# A two-helix minibinder against a Microvirga ribose ABC transporter

The starting design is a 64-residue minibinder that lays its first helix across the target, with the following loop and second helix touching one edge of the site. The target is a ribose ABC transporter protein from Microvirga, or possibly one domain of it.

Target sequence: MLKNIDPLLSPDLLMVLRSMGHGDDIAIVDANFPAASMARRLVRLDGLTATDVTNAILSVMPLDDFVPEAAWRMEVVGDPQAEQPIFDEFRAIIGRHEGSTFRLASLERFAFYEGAKAAFAIVSTGERRLYGNIILKKGVVRDR

Starting design: SLRDQFPSEEAYQAFLEARRKRAEAKYDLWLLRYNIAEYEGIGYDQAIIQKTKRMAAEIEKLLQ

Structure prediction before any mutation:
Amino acid sequence: MLKNIDPLLSPDLLMVLRSMGHGDDIAIVDANFPAASMARRLVRLDGLTATDVTNAILSVMPLDDFVPEAAWRMEVVGDPQAEQPIFDEFRAIIGRHEGSTFRLASLERFAFYEGAKAAFAIVSTGERRLYGNIILKKGVVRDR
Amino acid sequence: SLRDQFPSEEAYQAFLEARRKRAEAKYDLWLLRYNIAEYEGIGYDQAIIQKTKRMAAEIEKLLQ
Repeated sequence: MLKNIDPLLSPDLLMVLRSMGHGDDIAIVDANFPAASMARRLVRLDGLTATDVTNAILSVMPLDDFVPEAAWRMEVVGDPQAEQPIFDEFRAIIGRHEGSTFRLASLERFAFYEGAKAAFAIVSTGERRLYGNIILKKGVVRDR
Repeated sequence: SLRDQFPSEEAYQAFLEARRKRAEAKYDLWLLRYNIAEYEGIGYDQAIIQKTKRMAAEIEKLLQ
């Protein structure tokens, strides 16, 4: 355990987050997502939900404010405007750590898969809810 | 290693891509089937339900 570090951040996840540079992406995906076949680097947190993992990551990783979008959900297949309950949870988590200036954007499913393959890492979780997938872009840590 | 079972890097990368595309299709089918069940349970828009069913059927054919 480390002071001021969420205990959900495993050693492997901490190494990934510390290794990421400004503008690198990390994907956090549901239990059925084909993470192993896509990942450049894979972290397994199979006992945790995607929302708990996202909350833990955002407790230490800033979102990129140099670009218009830094967080993306996957669009519902065949109905791009449809909502899922988990999307509001992702929005609440982003708002908790980053305030109201960062929005949850969306990607069509094939663009989401390309984003996940291009990401620095994919975190595979035990999330069982539909569309429990998010991509985050790392920003800069600023002096207080 | 698995790479050594292929005559070239190109052949190995083609195999990995095909495996990845099949995994994506299985995941897509899982999403579509659960969306159809949910939509029918709540009486969602029939045009969207039928579109989703057609997409699932096409993926089932690809996975045969």

On binder helix 1, R20, E24 and D28 face target helices bearing S37, M38, R109, Y113 and K117. Binder Y27 reaches the target loop from D30 to P34, while binder W30, L31 and Y34 cover target L130 and Y131. Binder Y44 and helix 2 meet target V77, G78 and D79.

All structures and binding changes here are computed predictions, and none has been confirmed by measurement. Each candidate is made from, and compared with, the best design so far, called the working design. Mutations always refer to the binder.

## The middle of helix 1

Candidate 1 is Y27->L + Y34->M + Y44->F. Y27 hydrogen-bonds to target D30 and N133 and rests against target N32, F33, P34, M74 and Y113. Y34 lies on target L130, and Y44 hydrogen-bonds to target D79. The call is that predicted binding is sharply down, with no reliable pose. Lost tyrosine hydroxyls may be responsible, but the mutations cannot be judged separately.

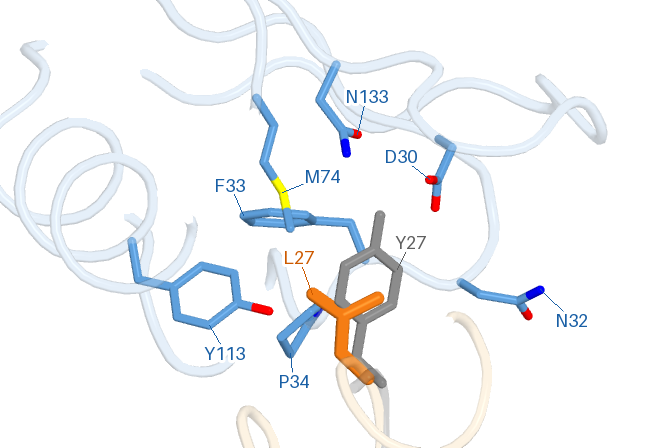
Y27->L, overlaid on the earlier pose near target D30, F33, P34 and N133, with the old side chain gray, the new one orange and target residues blue. Dashes in these pictures mark polar contacts in a single prediction; a bond that most other predictions lack is treated as absent in the text.

Candidate 2, L31->F, replaces a leucine that sits against target Y131. Predicted affinity decreases greatly, and the binder has no dependable placement. A rigid aromatic ring is probably too bulky for the space that leucine fills.

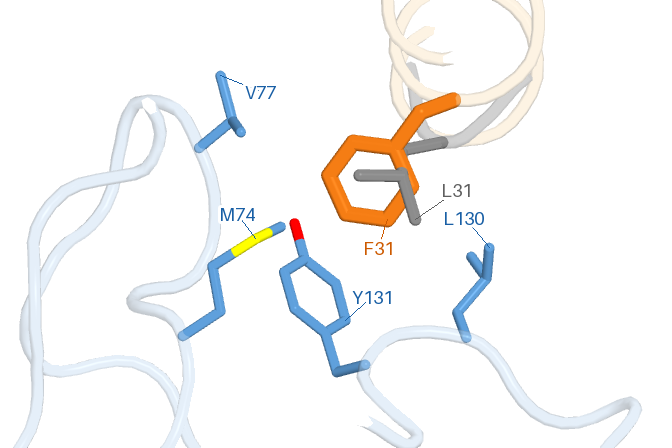
L31->F among target M74, V77, L130 and Y131.

Candidate 3 is E24->S + W30->I + L31->N. E24 touches target M38 and Y113, W30 covers target N32 and L130, and L31 meets target Y131. The computed consequence for complex formation is a large loss, leaving no trustworthy model. Smaller side chains at 24 and 30 and a polar one at 31 plausibly strip away too much packing.

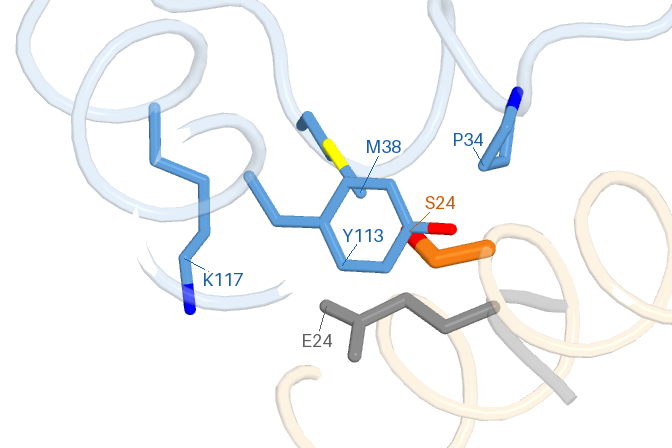
E24->S, overlaid on the earlier pose beside target M38 and Y113.

Candidate 4, E24->R + D28->I + L31->I, changes the same glutamate and leucine along with D28, which forms a salt bridge with target R109 and a hydrogen bond with target Y113. The variant is predicted to bind far less strongly than the working design, and its position is unresolved. Trading acids for an arginine and a hydrophobic residue probably suits target R109 and K117 poorly.

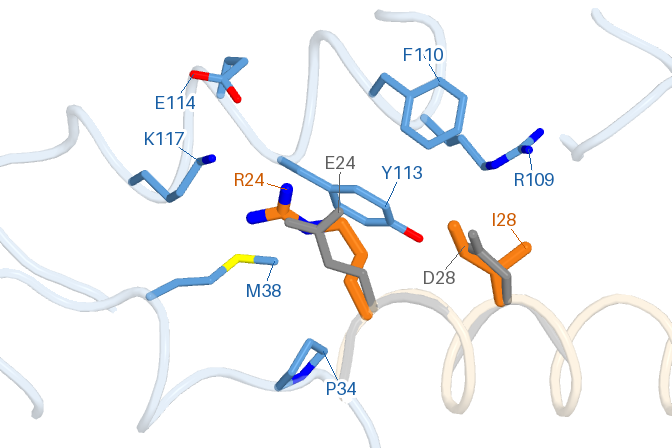
E24->R + D28->I, overlaid on the earlier pose near target R109, Y113 and K117.

Candidate 5, E24->D + D28->E + Y44->E, shortens the acid beside target M38, lengthens the one paired with target R109 and replaces the tyrosine bonded to target D79. This binder is expected to hold the target much more loosely, and no convincing complex emerges. The acids on helix 1 may need a precise reach, or E44 may repel target D79.

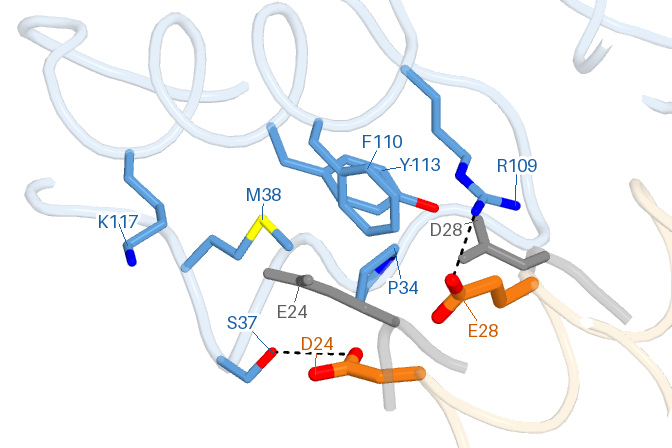
E24->D + D28->E near target M38, R109 and Y113.

Candidate 6 is E24->Q + W30->F + L62->K. E24 lies on target M38 and Y113, W30 on target N32 and L130, and L62, in helix 2, makes no lasting contact. Given these mutations, the binder is predicted to bind better, and this becomes the working design.

Q24 stays against target Y113, F30 keeps the tryptophan's partners, and K62 remains off the interface. Binder E17 gains a salt bridge with target K117. Glutamine preserves glutamate's length and phenylalanine preserves an aromatic face, which may explain why they fit, but no single mutation can be credited.

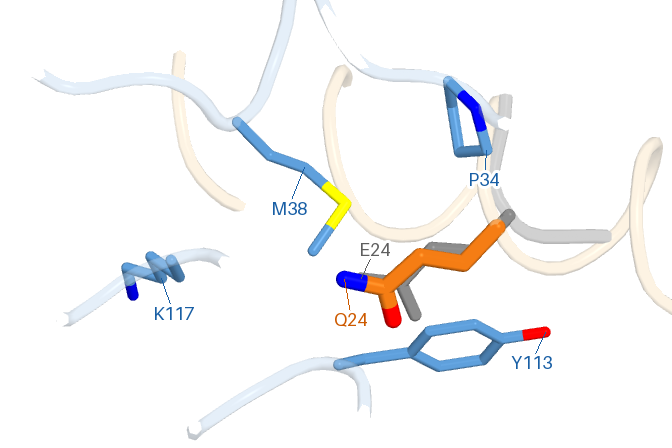
E24->Q beside target P34, M38, Y113 and K117.

Candidate 7, Y27->F, removes only the hydroxyl of the tyrosine that bonds to target D30 and N133. Predicted binding is far down, and the pose becomes uncertain. Since the ring remains, the result suggests that these hydrogen bonds help fix the binder in place.

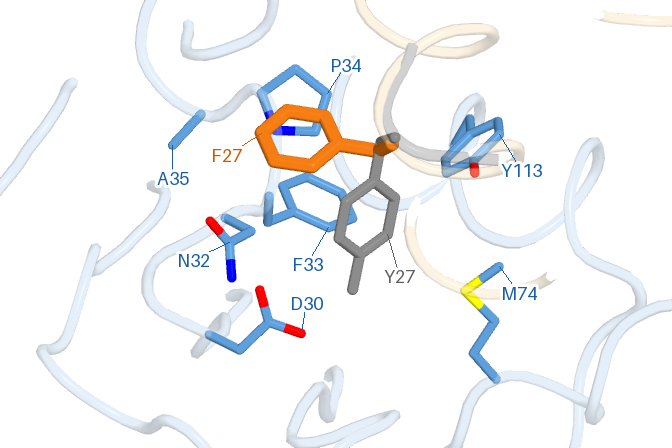
Y27->F, overlaid on the earlier pose near target D30, N32, F33 and P34.

## The flanks and centre of helix 1

Candidate 8 is Y34->H + N35->T. Y34 rests on target L130, while N35 in the working design only grazes target V76, Q84, L130 and Y131. Modelled affinity increases, and both mutations are carried forward.

H34 retains the contact with target L130. T35 meets target V77 and hydrogen-bonds to target Y131, plausibly because threonine offers both a methyl group and a hydroxyl. Binder E38 gains a hydrogen bond to target Q84 and contact with target L130, although binder K51 leaves target G78. The gain belongs to the pair.

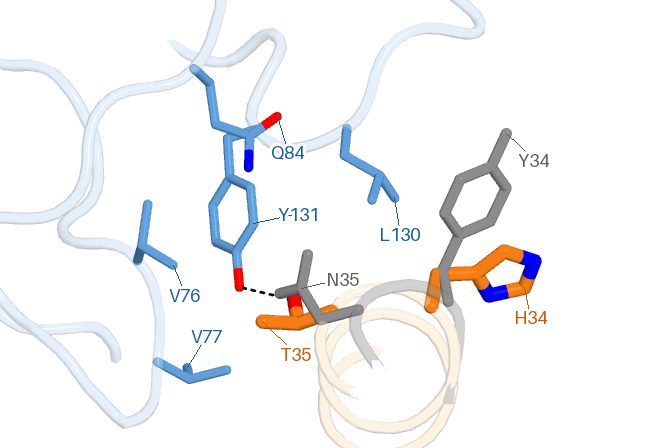
Y34->H + N35->T near target V77, Q84, L130 and Y131.

Candidate 9 applies Y27->F to this working design, where the tyrosine still bonds to target D30 and N133. The predicted effect on complex formation is a loss. A pose is obtained, but F27 lies at a different patch, on target L107, E114 and G115. Binder R20 also loses target S37, and binder E38 loses target L130. Again the hydroxyl appears to locate the ring.

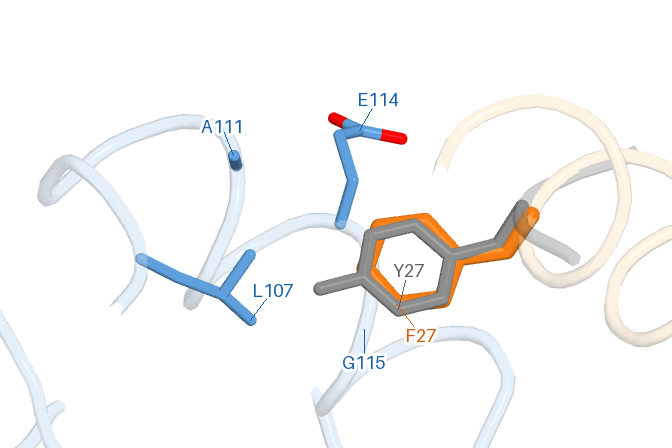
Y27->F near target L107, E114 and G115, with the old binder overlaid on the new pose.

Candidate 10, R20->H, replaces an arginine lying along target S37, M38 and K117, close to that lysine's like charge. The variant is computed to bind less strongly. H20 touches target S37 and hydrogen-bonds to its backbone, and binder A23 gains target P34, but position 20 no longer reaches target M38 or K117. Arginine's long reach seems to be worth more than relief from charge repulsion.

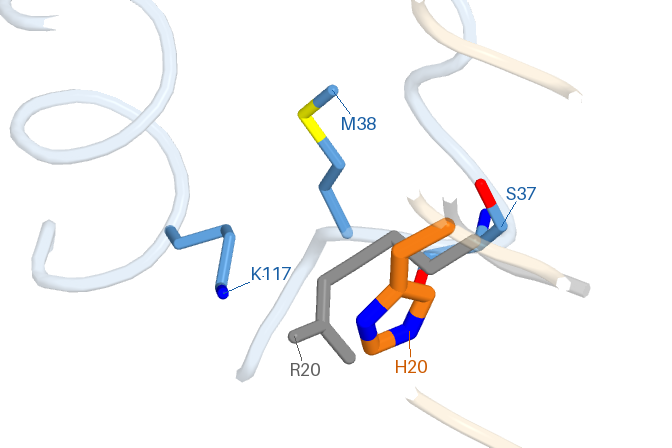
R20->H beside target S37, M38 and K117.

Candidate 11 is A23->I + Y39->R + T52->S. All make only glancing contacts beforehand: A23 with target P34 and S37, Y39 with target V76, V77, D79 and A82, and T52 with target V77 and G78. The prediction is looser binding.

I23 now presses on target P34, R39 forms a salt bridge with target D79, and S52 just brushes target V77. However, binder T35 loses its bond to target Y131, and binder E38 loses target Q84 and L130. Attractive new contacts may come at the expense of existing ones.

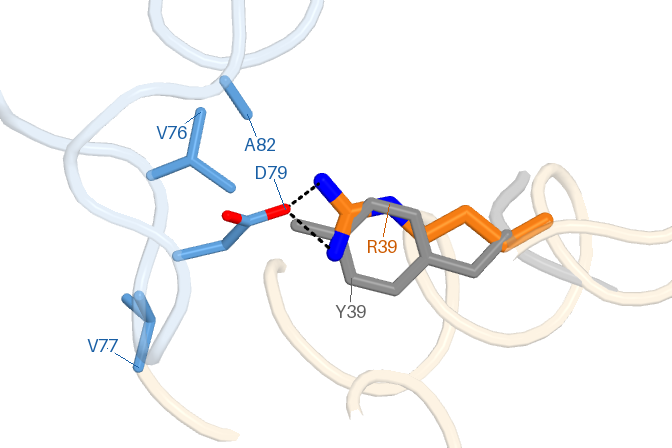
Y39->R near target V76, V77, D79 and A82.

## The face toward target Y113 and Y131

Candidate 12, Y27->L + L31->P, replaces the tyrosine bonded to target D30 and N133 and the leucine against target Y131. With these mutations the binder will likely bind much worse, and it finds no reliable pose. Leucine cannot make the tyrosine's side-chain hydrogen bonds, and proline probably distorts the helix.

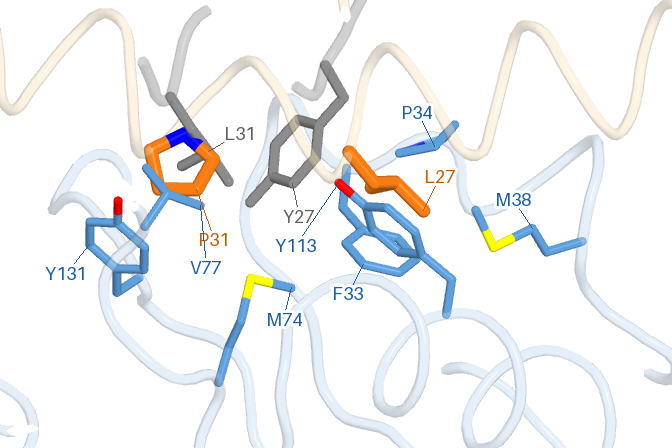
Y27->L + L31->P, overlaid on the earlier pose near target F33, P34, Y113 and Y131.

Candidate 13 is D28->S + E38->K. D28 pairs with target R109 and Y113, while E38 bonds to target Q84 and touches target L130. Computed binding is steeply down, with no credible placement. Serine gives up the salt bridge and lysine reverses a charge, so either could contribute.

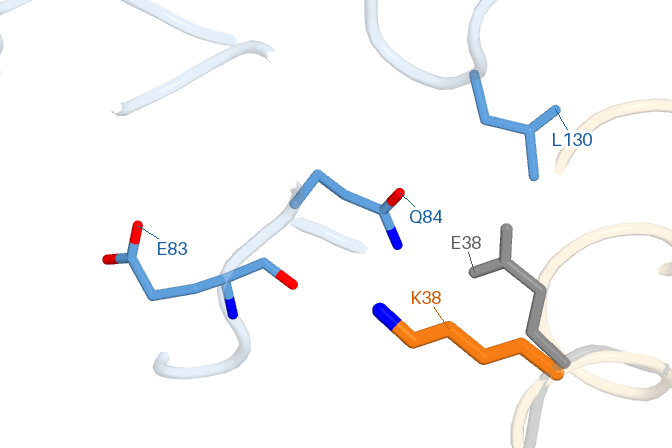
E38->K, overlaid on the earlier pose near target E83, Q84 and L130.

Candidate 14, L31->Q, changes only the leucine against target Y131. Predicted affinity decreases greatly, and the complex is poorly defined. A polar amide probably suits this hydrophobic spot badly. Together with L31->F, the result suggests that both size and nonpolar character matter here.

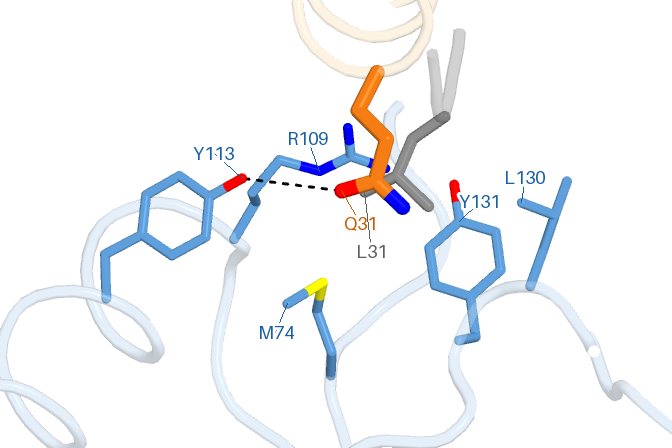
L31->Q among target M74, Y113, L130 and Y131.

Candidate 15 is K21->A + D28->L + E38->A. K21 has no persistent partner, whereas D28 bonds to target R109 and Y113, and E38 to target Q84. The expected consequence is a large loss of binding, without a dependable pose. Leucine is close to aspartate in shape but cannot supply its polar bonds, and alanine at 38 removes further bonding capacity.

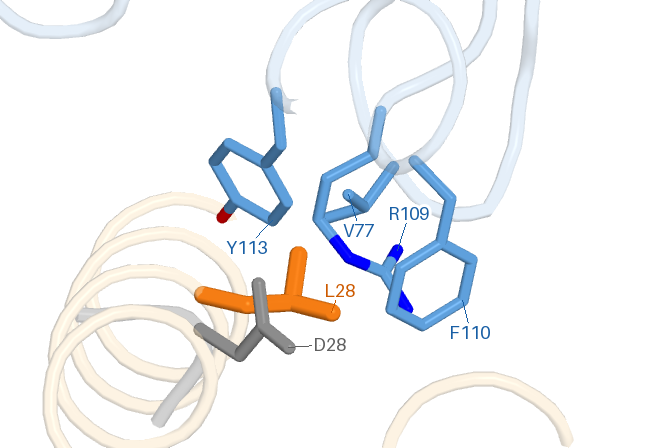
D28->L, overlaid on the earlier pose near target R109, F110 and Y113.

## Helix 2 and the helix 1 residues nearby

Candidate 16, T52->M, replaces a helix 2 threonine that skims target V77 and G78. The variant is predicted to bind more strongly and becomes the working design.

M52 itself only brushes target V76 through D79. Elsewhere, binder A23 gains target P34, Y39 gains target D79 and K51 regains target G78, while binder T35 loses its bond to target Y131 and E38 loses target L130. These contacts do not clearly explain the gain. Methionine favors helices more than threonine does and may help seat helix 2.

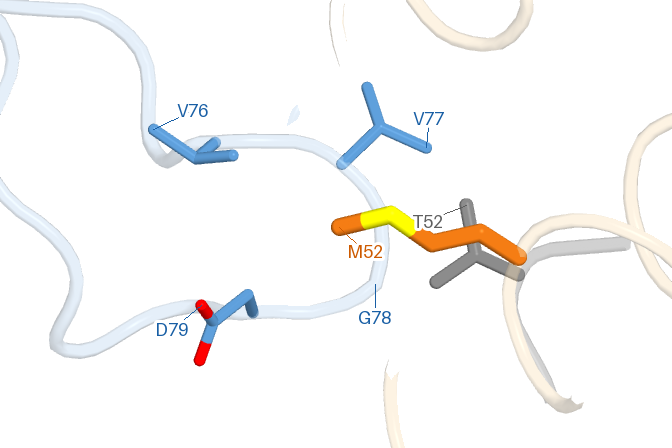
T52->M beside target V76, V77, G78 and D79.

Candidate 17 is D28->L + L32->M + Y39->V. D28 pairs with target R109 and Y113, L32 lies on target V77, and Y39 now hydrogen-bonds to target D79. Binding is modelled as much looser, and no clear pose results. Losing polar bonds at separate parts of the site is a plausible cause, and L32->M cannot be judged alone.

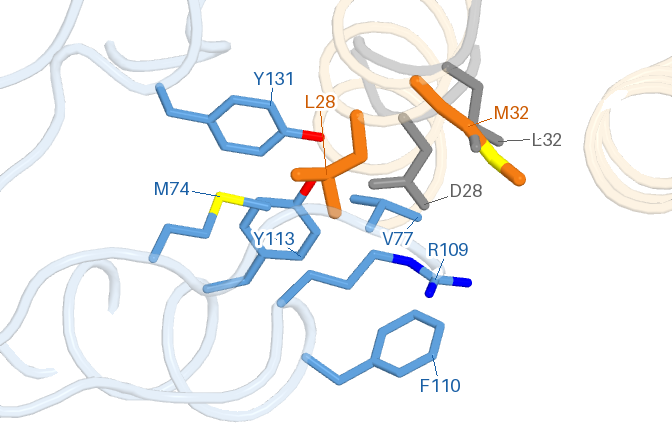
D28->L + L32->M, overlaid on the earlier pose near target V77, R109 and Y113.

Candidate 18 is K21->T + K51->F. K21 lightly touches target E114, and K51 rests on target G78. Given this pair, the binder is expected to bind far worse. The pose shifts: T21 has no steady partner, and F51 grazes target Y113, away from the lysine's former site. Binder R20 loses target M38 and K117, and binder M55 loses target G78. A bulky ring may fit poorly against that loop, though the mutation is not isolated.

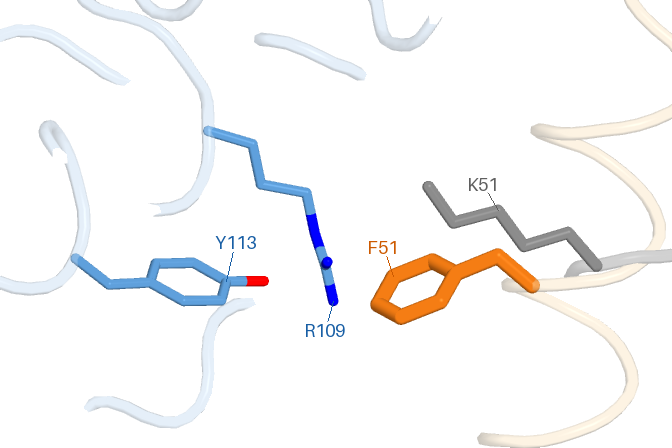
K51->F near target R109 and Y113, with the old binder overlaid on the new pose.

Candidate 19 is D28->S + E38->T. D28 still bonds to target R109 and Y113, while E38 now only skims target Q84 and L130. Predicted binding is sharply down, and the binder cannot be placed with confidence. Because E38 makes so little contact here, the lost D28 salt bridge is the likelier cause.

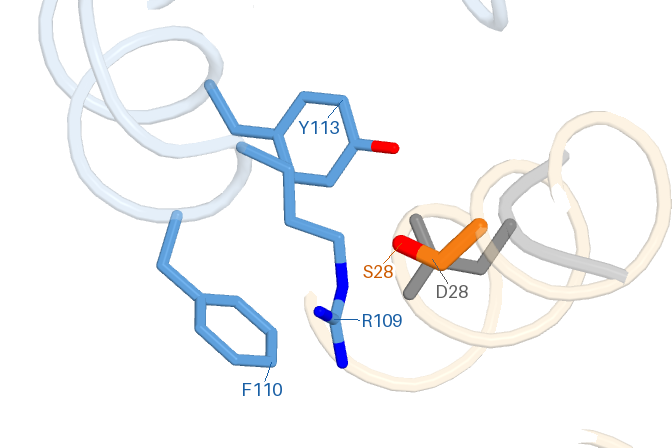
D28->S, overlaid on the earlier pose near target R109, F110 and Y113.

## The whole interface

The best design is candidate 16, which carries E24->Q + W30->F + Y34->H + N35->T + T52->M + L62->K. It is predicted to bind far better than the starting design, and its interface is modelled with confidence.

Final design: SLRDQFPSEEAYQAFLEARRKRAQAKYDLFLLRHTIAEYEGIGYDQAIIQKMKRMAAEIEKKLQ

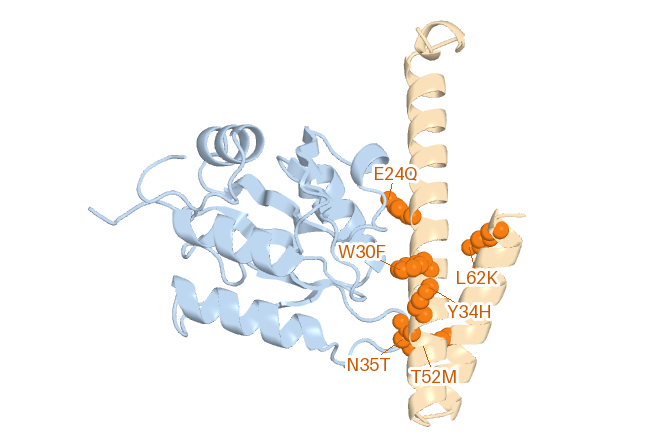
The final complex, with the target pale blue, the binder pale orange and side chains that differ from the start as orange spheres.

The predictions favor a helix centred on binder Y27, D28 and L31. Position 27 calls for tyrosine, with its ring against the target loop around F33 and its hydroxyl available to target D30 and N133. Position 31 favors leucine against target M74 and Y131. At 28, aspartate pairs with target R109 and Y113. Every candidate replacing it has much weaker predicted binding, although each carries other mutations too.

Around this centre, the models favor a long arginine at binder position 20 and an acid at 17 facing target K117. Binder Q24 suits target M38 and Y113, and rings at binder positions 30 and 34 cover target L130. At the far edge, binder L32 meets target V77, binder Y39 and Y44 hydrogen-bond to target D79, and binder I48, K51 and M55 line target G78 and D79. Methionine is favored over threonine at 52 despite little direct contact.

The predictions argue against removing the hydroxyl at 27, placing a bulky or polar residue at 31, and shortening R20 to histidine. Less directly, they discourage replacing D28 or putting a large ring at 51. The favored changes keep the central contacts intact and adjust the residues around them.